The binder covered a patch of 5-hydroxyisourate hydrolase where strands met loops. The strands offered leucine, histidine and tyrosine side chains, while the loops added exposed backbone and several charged groups.

Target sequence: MAEVGKGTLTTHVLNTATGLPAAGLAVRLAQLQEPGPQWTELAQRHTDADGRCQSLLAPEQAKAGTYKLHFETAEYWQGLGHTSFYPFVEVIFIITDPTQKLHVPLLISPYSYTTYRGS

The starting design was a helical minibinder of 93 residues: SDEDEARRIEFRREAVRILARILEYLARNGRDDDVIELIDEILMFMMRGDLTRERIEEIIARARALIESEHSGEELQSLLRQLIDVLERRLRQ

Predicted structure:
Amino acid sequence: MAEVGKGTLTTHVLNTATGLPAAGLAVRLAQLQEPGPQWTELAQRHTDADGRCQSLLAPEQAKAGTYKLHFETAEYWQGLGHTSFYPFVEVIFIITDPTQKLHVPLLISPYSYTTYRGS
Amino acid sequence: SDEDEARRIEFRREAVRILARILEYLARNGRDDDVIELIDEILMFMMRGDLTRERIEEIIARARALIESEHSGEELQSLLRQLIDVLERRLRQ
């Protein structure tokens, strides 16, 4: 079975105040250049109706290295009439084996966020 | 109906609250891949609105199996029981 339809990197974003997906939230993926400190943008997406971004990293782009996901969380909260303590959230992580699936969820409220390495 | 929607909202809030406490437990006590898999599955189905009776029952069975495993401590067992209580209440709605 080819990896078609499966991203090597996925995320989903949950609004913890409502328990609903954070849909329509802008997400950008970048990889750290070596030598740094510059970042190369690889993808721009919006979370879908389920709060997910799939296929953030194309197979031909997948390399071991340091990556970041940039989530426009303040824009999302402002659209709902809330002021966010964070102007955005960035999650920086390491990909060691680019052939493995990687899932990096984000749980957000206006004043808190949680991320973890999913399954 | 409005009552059904209120119950669904409350269920989701309770579920998210318990899952967040489990994530905090794992941050303090170390990653447990089986527990992470359970959390990810619950979030996936709940966010899709696809948490059917059959899926809830399967999740409850998996949570009970985790409670019975040798590596789960008292705090994790308590959190998983609270999760099961929330899920069982949802089944009765």

Its first helix lay against target Leu14, the loop that follows it, and Tyr116. Its second helix stretched from the target's C-terminal residues to His12 and Pro21. The structures and binding effects described here, however plausible, were computed rather than measured. Each trial began from the running best, initially the starting design.

## Trial 1: M47S

My guess from the modelling is that M47S strengthened binding. On the binder's second helix, Met47 had rested against target His12, Leu14 and Pro21. Serine kept the Pro21 contact and formed a hydrogen bond to His12, while binder Asp40 settled against target Tyr116. A small hydroxyl group apparently suited the polar histidine ring, and the swap was carried forward.

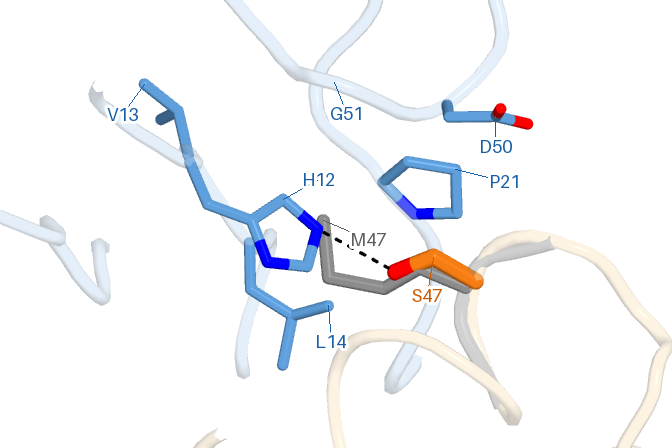
M47S, with the old side chain gray, the new one orange and target residues blue, including His12, Leu14 and Pro21. In every panel, a dashed line is a polar contact in that particular model; the description keeps to bonds found in a majority of the models.

## Trial 2: R13V

Relative to the running best, R13V was predicted to bind better. Arg13, on the binder's first helix, had hydrogen-bonded to the backbone of target Ala17, whereas valine leaned on target Thr18. A compact side chain has less freedom to lose on binding, which may have outweighed the missing bond. Val13 was kept.

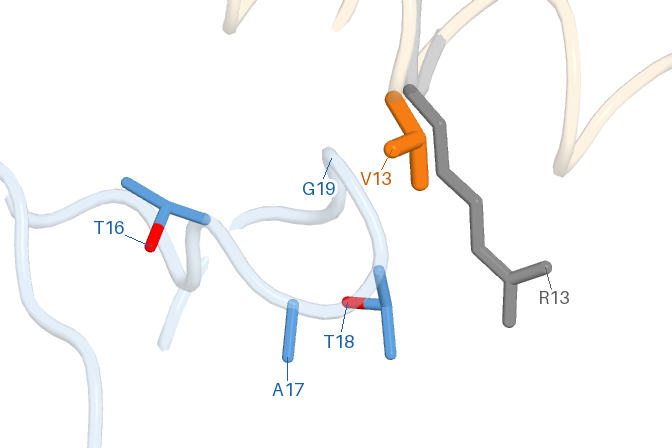
R13V beside target Thr16, Ala17, Thr18 and Gly19.

## Trial 3: V16I and R48Y

In silico, the V16I and R48Y variant's affinity fell far below the running best's. On the binder's first helix, isoleucine retained valine's contact with target Thr16 but exchanged Leu14 for Gly19. In a binder loop, Tyr48 still touched target Asp50 but could not reproduce arginine's salt bridge. Removing a positive charge near target Arg52 did not compensate, nor did a new bond from binder Ser47 to the target's Asp50 backbone. Either crowding or the lost salt bridge could have been responsible, and both swaps were dropped.

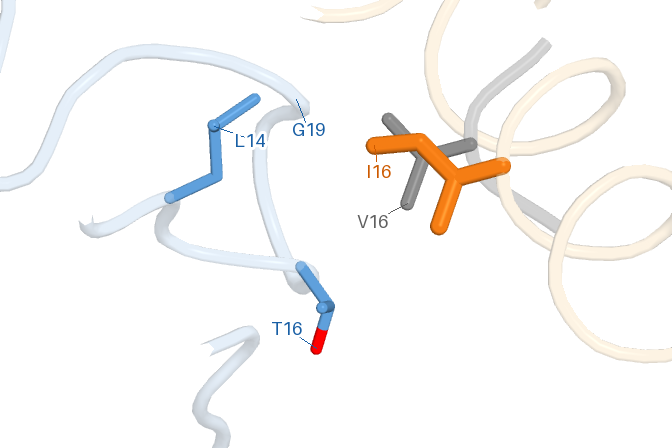
V16I beside target Leu14, Thr16 and Gly19.

## Trial 4: D40S and S47L

The D40S and S47L variant was predicted to bind the target far worse, and was discarded. On the binder's second helix, Asp40 had hydrogen-bonded to target Tyr116 and Ser119, and Ser47 to target His12. The variant could not be placed reliably, so its contacts were unknown. Serine has less reach than aspartate and leucine's side chain cannot form hydrogen bonds, so either anchor may have failed.

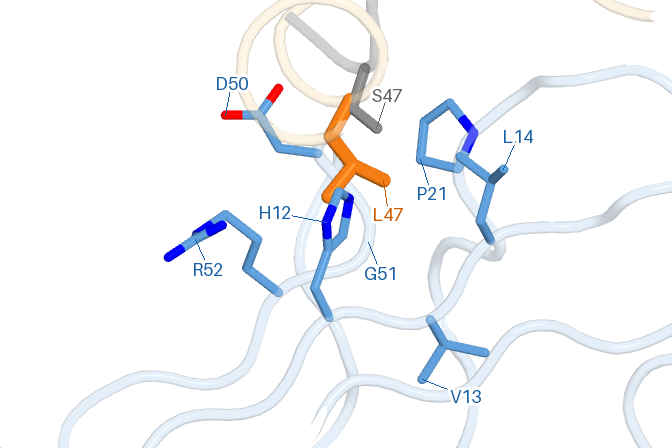
S47L, with the variant overlaid on the earlier design's pose, near target His12, Leu14, Pro21 and Asp50.

## Trial 5: S47A and R48G

My reading of the prediction is that S47A with R48G greatly weakened binding. Binder Ala47 stayed against target Pro21 and Asp50 but lacked the hydroxyl that had bonded to His12. Binder Gly48 only grazed target Asp50, without a salt bridge. Elsewhere, binder Leu43 met target Leu107, and binder Arg12 lost its bond to the target's Thr18 backbone. The polar losses probably mattered, though their shares could not be separated. Neither swap was kept.

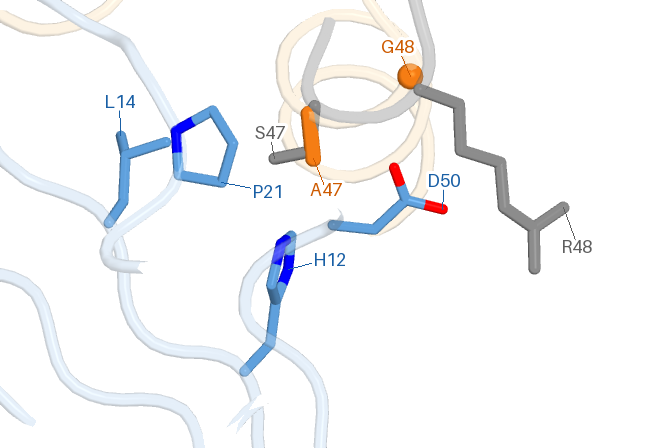
S47A and R48G beside target His12, Leu14, Pro21 and Asp50.

## Trial 6: R12M

Compared with the running best, R12M was expected to bind far worse. Arg12, on the binder's first helix, had lain along target Gly19 and Leu20 and hydrogen-bonded to the Thr18 backbone. Methionine retained only the Gly19 contact, and binder Val16 parted from target Leu14. This target loop seemed to need a hydrogen-bond donor as well as a long side chain, so arginine stayed.

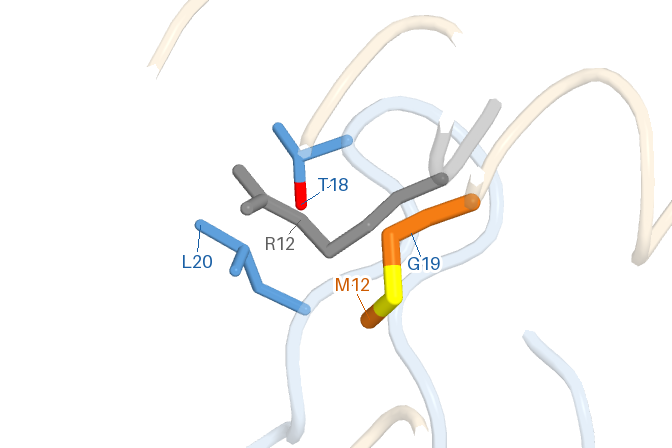
R12M beside target Thr18, Gly19 and Leu20.

## Trial 7: A61G

The A61G variant's computed affinity was on par with the running best's. Position 61 lay on the binder's third helix, where neither residue made lasting contact with the target. Glycine often destabilizes helices, but no clear cost appeared here. The swap was not adopted.

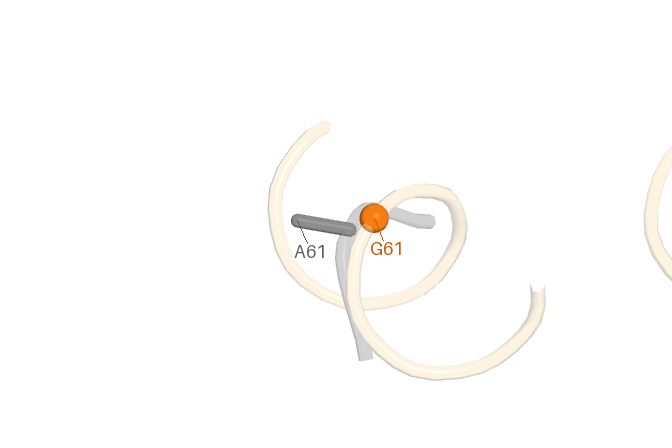
A61G, with no target residue near enough to be drawn.

## Trial 8: I42V and I56M

The I42V and I56M variant bound the target worse in the model. These positions, on the binder's second and third helices, did not consistently touch the target before or after, so contacts did not explain the decline. The binder's own packing may have suffered. Both isoleucines were retained.

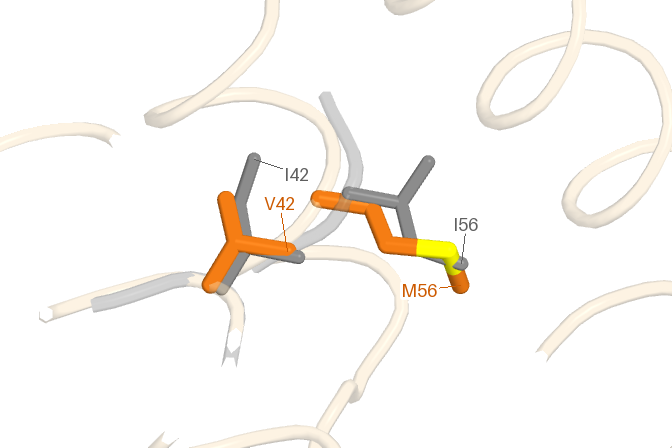
I42V and I56M, with no target residue near enough to be drawn.

## Trial 9: A20L and L43M

Judging by the prediction, A20L with L43M strengthened binding. On the binder's first helix, Leu20 reached target Thr114, where alanine had lacked a regular partner. On the second, Leu43 had only skimmed target His12, Leu14, Leu107 and Tyr116, while methionine nestled against all of them and Pro105.

Binder Ile39 also met target Tyr116, and binder Met44 met target Arg52. Binder Arg12 shifted its backbone bond from target Thr18 to Gly19, and binder Val16 left target Leu14. Fuller hydrophobic coverage of the strands plausibly produced the gain, although neither swap was tested alone. Both were carried forward.

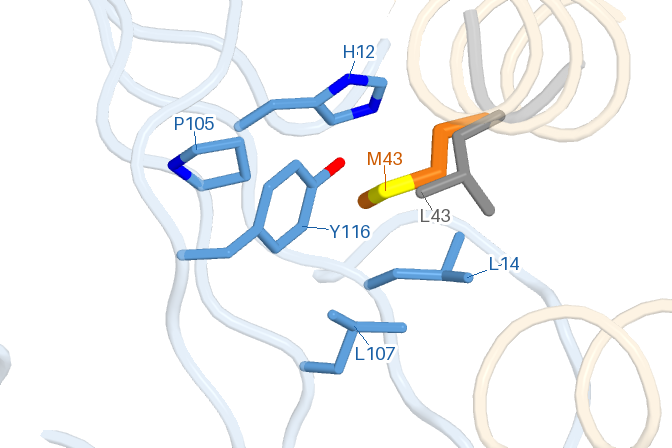
L43M among target His12, Leu14, Pro105, Leu107 and Tyr116.

## Trial 10: M44Y

Relative to the running best, M44Y was predicted to bind worse. Met44, on the binder's second helix, had touched target His12 and Arg52, but tyrosine kept only Arg52. Binder Arg12 lost its bond to target Gly19, and binder Ile39 and Met46 drew away from target Tyr116 and Gly19, respectively. The rigid ring may have disturbed the binder's seating, and it was set aside.

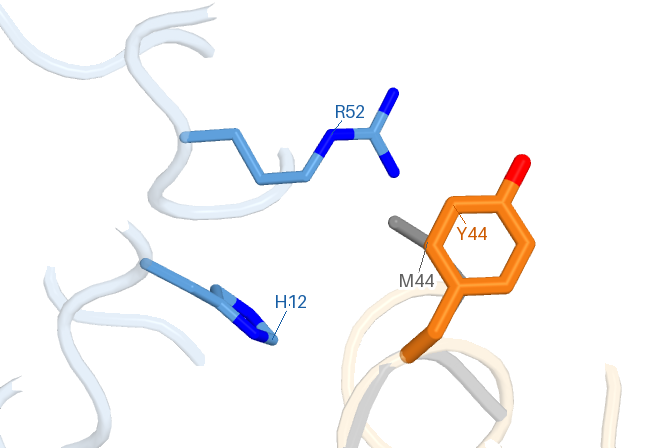
M44Y beside target His12 and Arg52.

## Trial 11: R31W and S47Q

In silico, the R31W and S47Q variant's affinity declined steeply from the running best's. Arg31, in a binder loop, had hydrogen-bonded to the backbone of target Arg117 and Gly118. Tryptophan kept the Arg117 bond and lay against Tyr116, but let go of Gly118. Binder Gln47 still bonded to target His12 and reached Leu14, yet lost serine's bond to the target's Asp50 backbone. Binder Arg12 also lost its bond to target Gly19. Added bulk seemed a poor substitute for backbone recognition, and the pair was rejected.

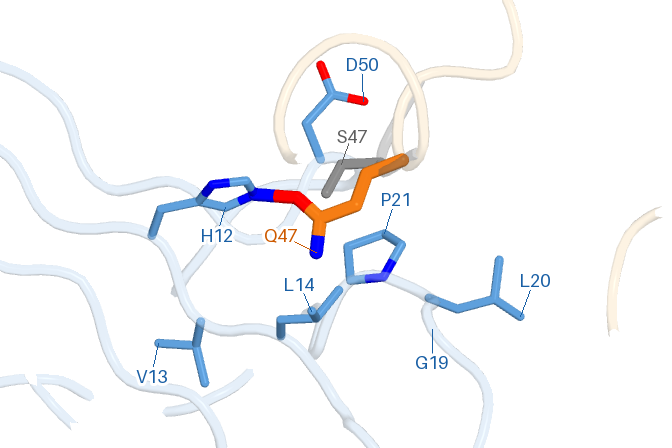
S47Q beside target His12, Leu14, Pro21 and Asp50.

## Trial 12: L23M

The L23M variant was modelled as binding the target worse. Both side chains reached from the binder's first helix to target Tyr116, although binder Ile36 lost touch with that ring in the variant. The contacts gave no firm explanation, but branched leucine perhaps fitted better than flexible methionine. Leucine remained.

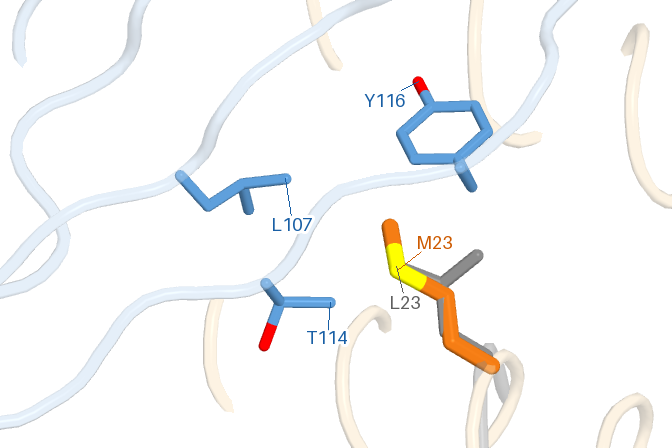
L23M beside target Leu107, Thr114 and Tyr116.

## Trial 13: I36H

My guess from the computation is that I36H weakened binding severely. Ile36, on the binder's second helix, had sat against target Tyr116 and Gly118, whereas histidine touched only Tyr116. Farther along, binder Met44 left target Arg52 and binder Ser47 lost its bond to target His12. The polar ring may therefore have unsettled the whole helix. It was not retained.

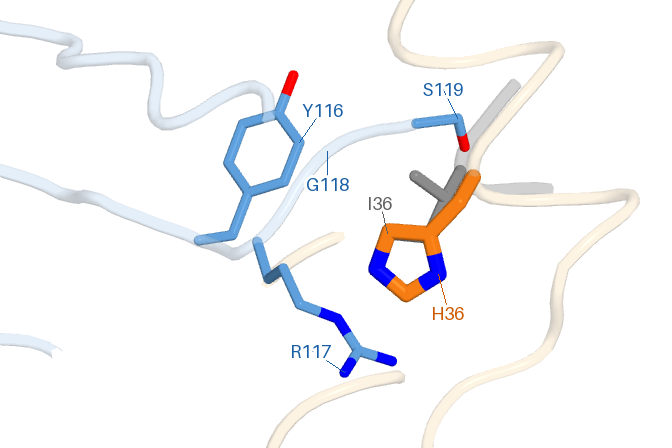
I36H beside target Tyr116, Arg117, Gly118 and Ser119.

## Trial 14: M44D and D50E

Against the running best, M44D with D50E was predicted to bind better. Binder Asp44 replaced methionine's contacts with target His12 and Arg52 by a salt bridge to Arg52. The binder's own position 50, in a loop, had no stable target partner with either residue, and binder Ile36 slipped off target Tyr116. Charge pairing offered a plausible explanation, but the swaps were not separated. Both entered the running best.

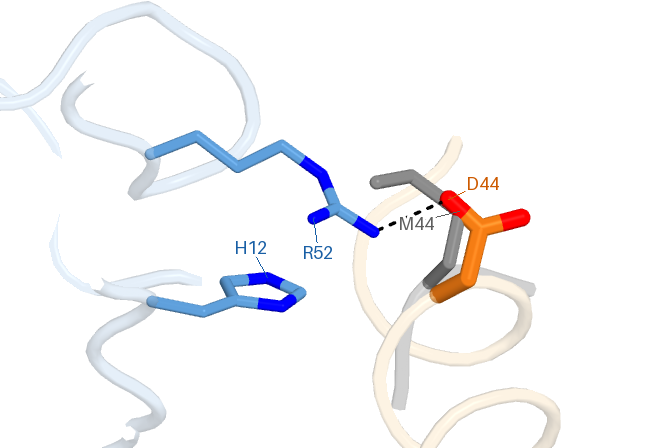
M44D beside target His12 and Arg52.

## Trial 15: V13A and D44Y

The computed affinity of the V13A and D44Y variant fell below the running best's. Binder Ala13 gave up valine's hold on target Thr18 and merely brushed Ala17. Binder Tyr44 touched target Arg52 without a salt bridge. Some contacts formed elsewhere, but binder Ile39 and Met46 lost the same partners as in trial 10, again suggesting that tyrosine fitted awkwardly. Alanine may have contributed too, and both swaps were dropped.

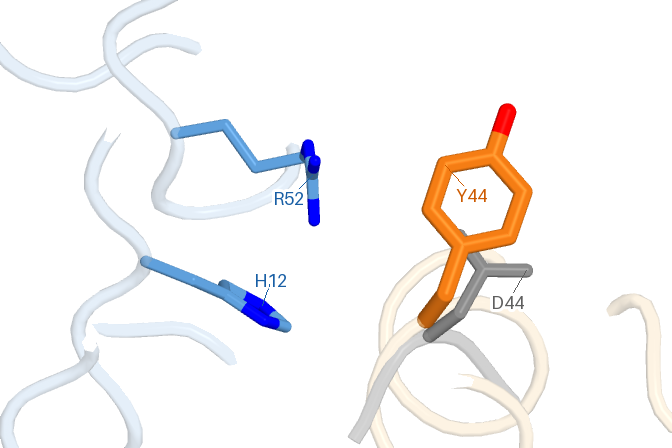
D44Y beside target His12 and Arg52.

## Trial 16: V16A

The V16A variant was predicted to bind the target about as well as the running best. Binder Ala16 preserved valine's contact with target Thr16. Binder Leu20 gained contacts with target Thr16 and Leu107, and binder Ile36 regained target Tyr116, possibly offsetting the smaller side chain. Valine stayed in place.

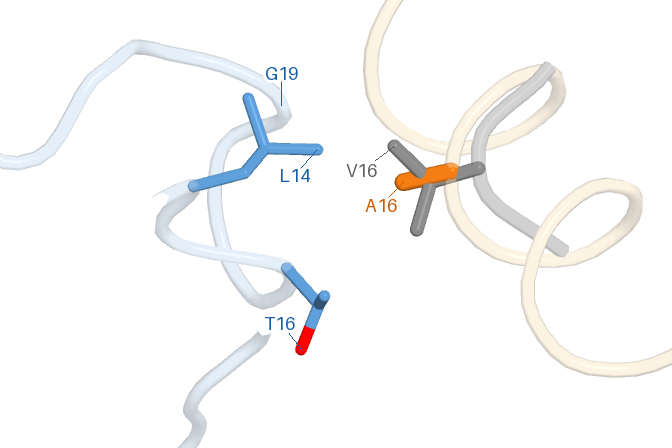
V16A beside target Leu14, Thr16 and Gly19.

## Trial 17: R31M and E37L

I take the prediction to mean that R31M with E37L weakened binding. Binder Met31 scarcely reached target Arg117 and lost arginine's bonds to the Arg117 and Gly118 backbone. Position 37, on the binder's second helix, only grazed target Ser119 with either residue. The bonds were probably worth the repulsion between the two arginines, though a cost from E37L could not be excluded. Neither swap was adopted.

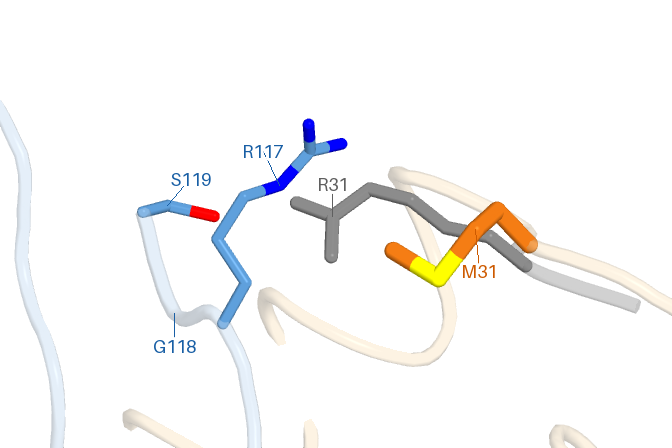
R31M beside target Arg117, Gly118 and Ser119.

## Trial 18: I36V

Relative to the running best, I36V was expected to bind about the same. Valine, like isoleucine, rested against target Gly118, suggesting that a shorter branched hydrocarbon was sufficient at this binder position. The running best went unchanged.

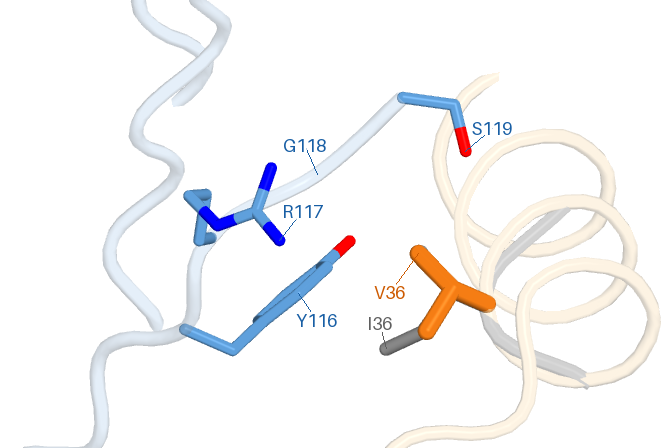
I36V beside target Tyr116, Arg117, Gly118 and Ser119.

## The final design

The best design overall came from trial 14: SDEDEARRIEFRVEAVRILLRILEYLARNGRDDDVIELIDEIMDFMSRGELTRERIEEIIARARALIESEHSGEELQSLLRQLIDVLERRLRQ

It carried R13V, A20L, L43M, M44D, M47S and D50E. Its interface was modelled with confidence, and it was predicted to bind far better than the starting design.

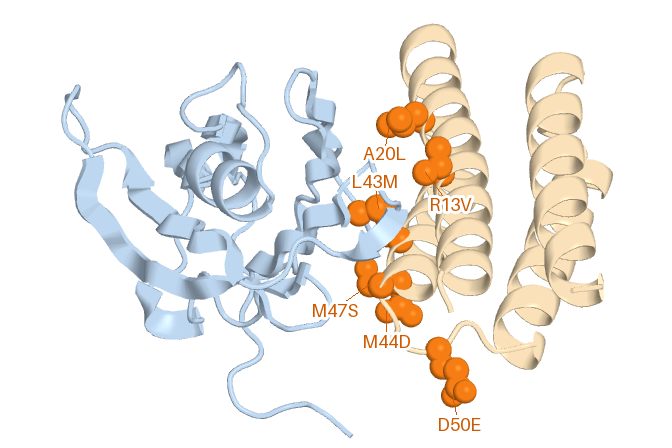
The whole final complex, with the target pale blue, the binder pale orange and side chains that differ from the start as orange spheres.

## What the target wanted

The predictions favored a hydrophobic center over the target's strands. Binder Met43 covered target His12, Leu14 and Leu107, binder Leu20 met target Thr114, and binder Leu23 and Ile39 lay against target Tyr116. Compact nonpolar residues suited the binder positions facing the loops: valine at 13, valine or alanine at 16, and isoleucine or valine at 36.

Around that center, they favored matched polar groups. Binder Arg12 and Arg31 bonded to exposed target backbone, binder Asp40 to target Tyr116 and Ser119, and the small binder Ser47 to target His12 and the Asp50 backbone. Binder Asp44 paired its charge with target Arg52.

On the binder, the predictions argued against methionine at 12 or 23, histidine at 36 and tyrosine at 44. They also discouraged replacing Arg31, Asp40, Ser47 or Arg48, or disturbing Ile42 and Ile56 outside the interface, although that evidence came only from paired swaps.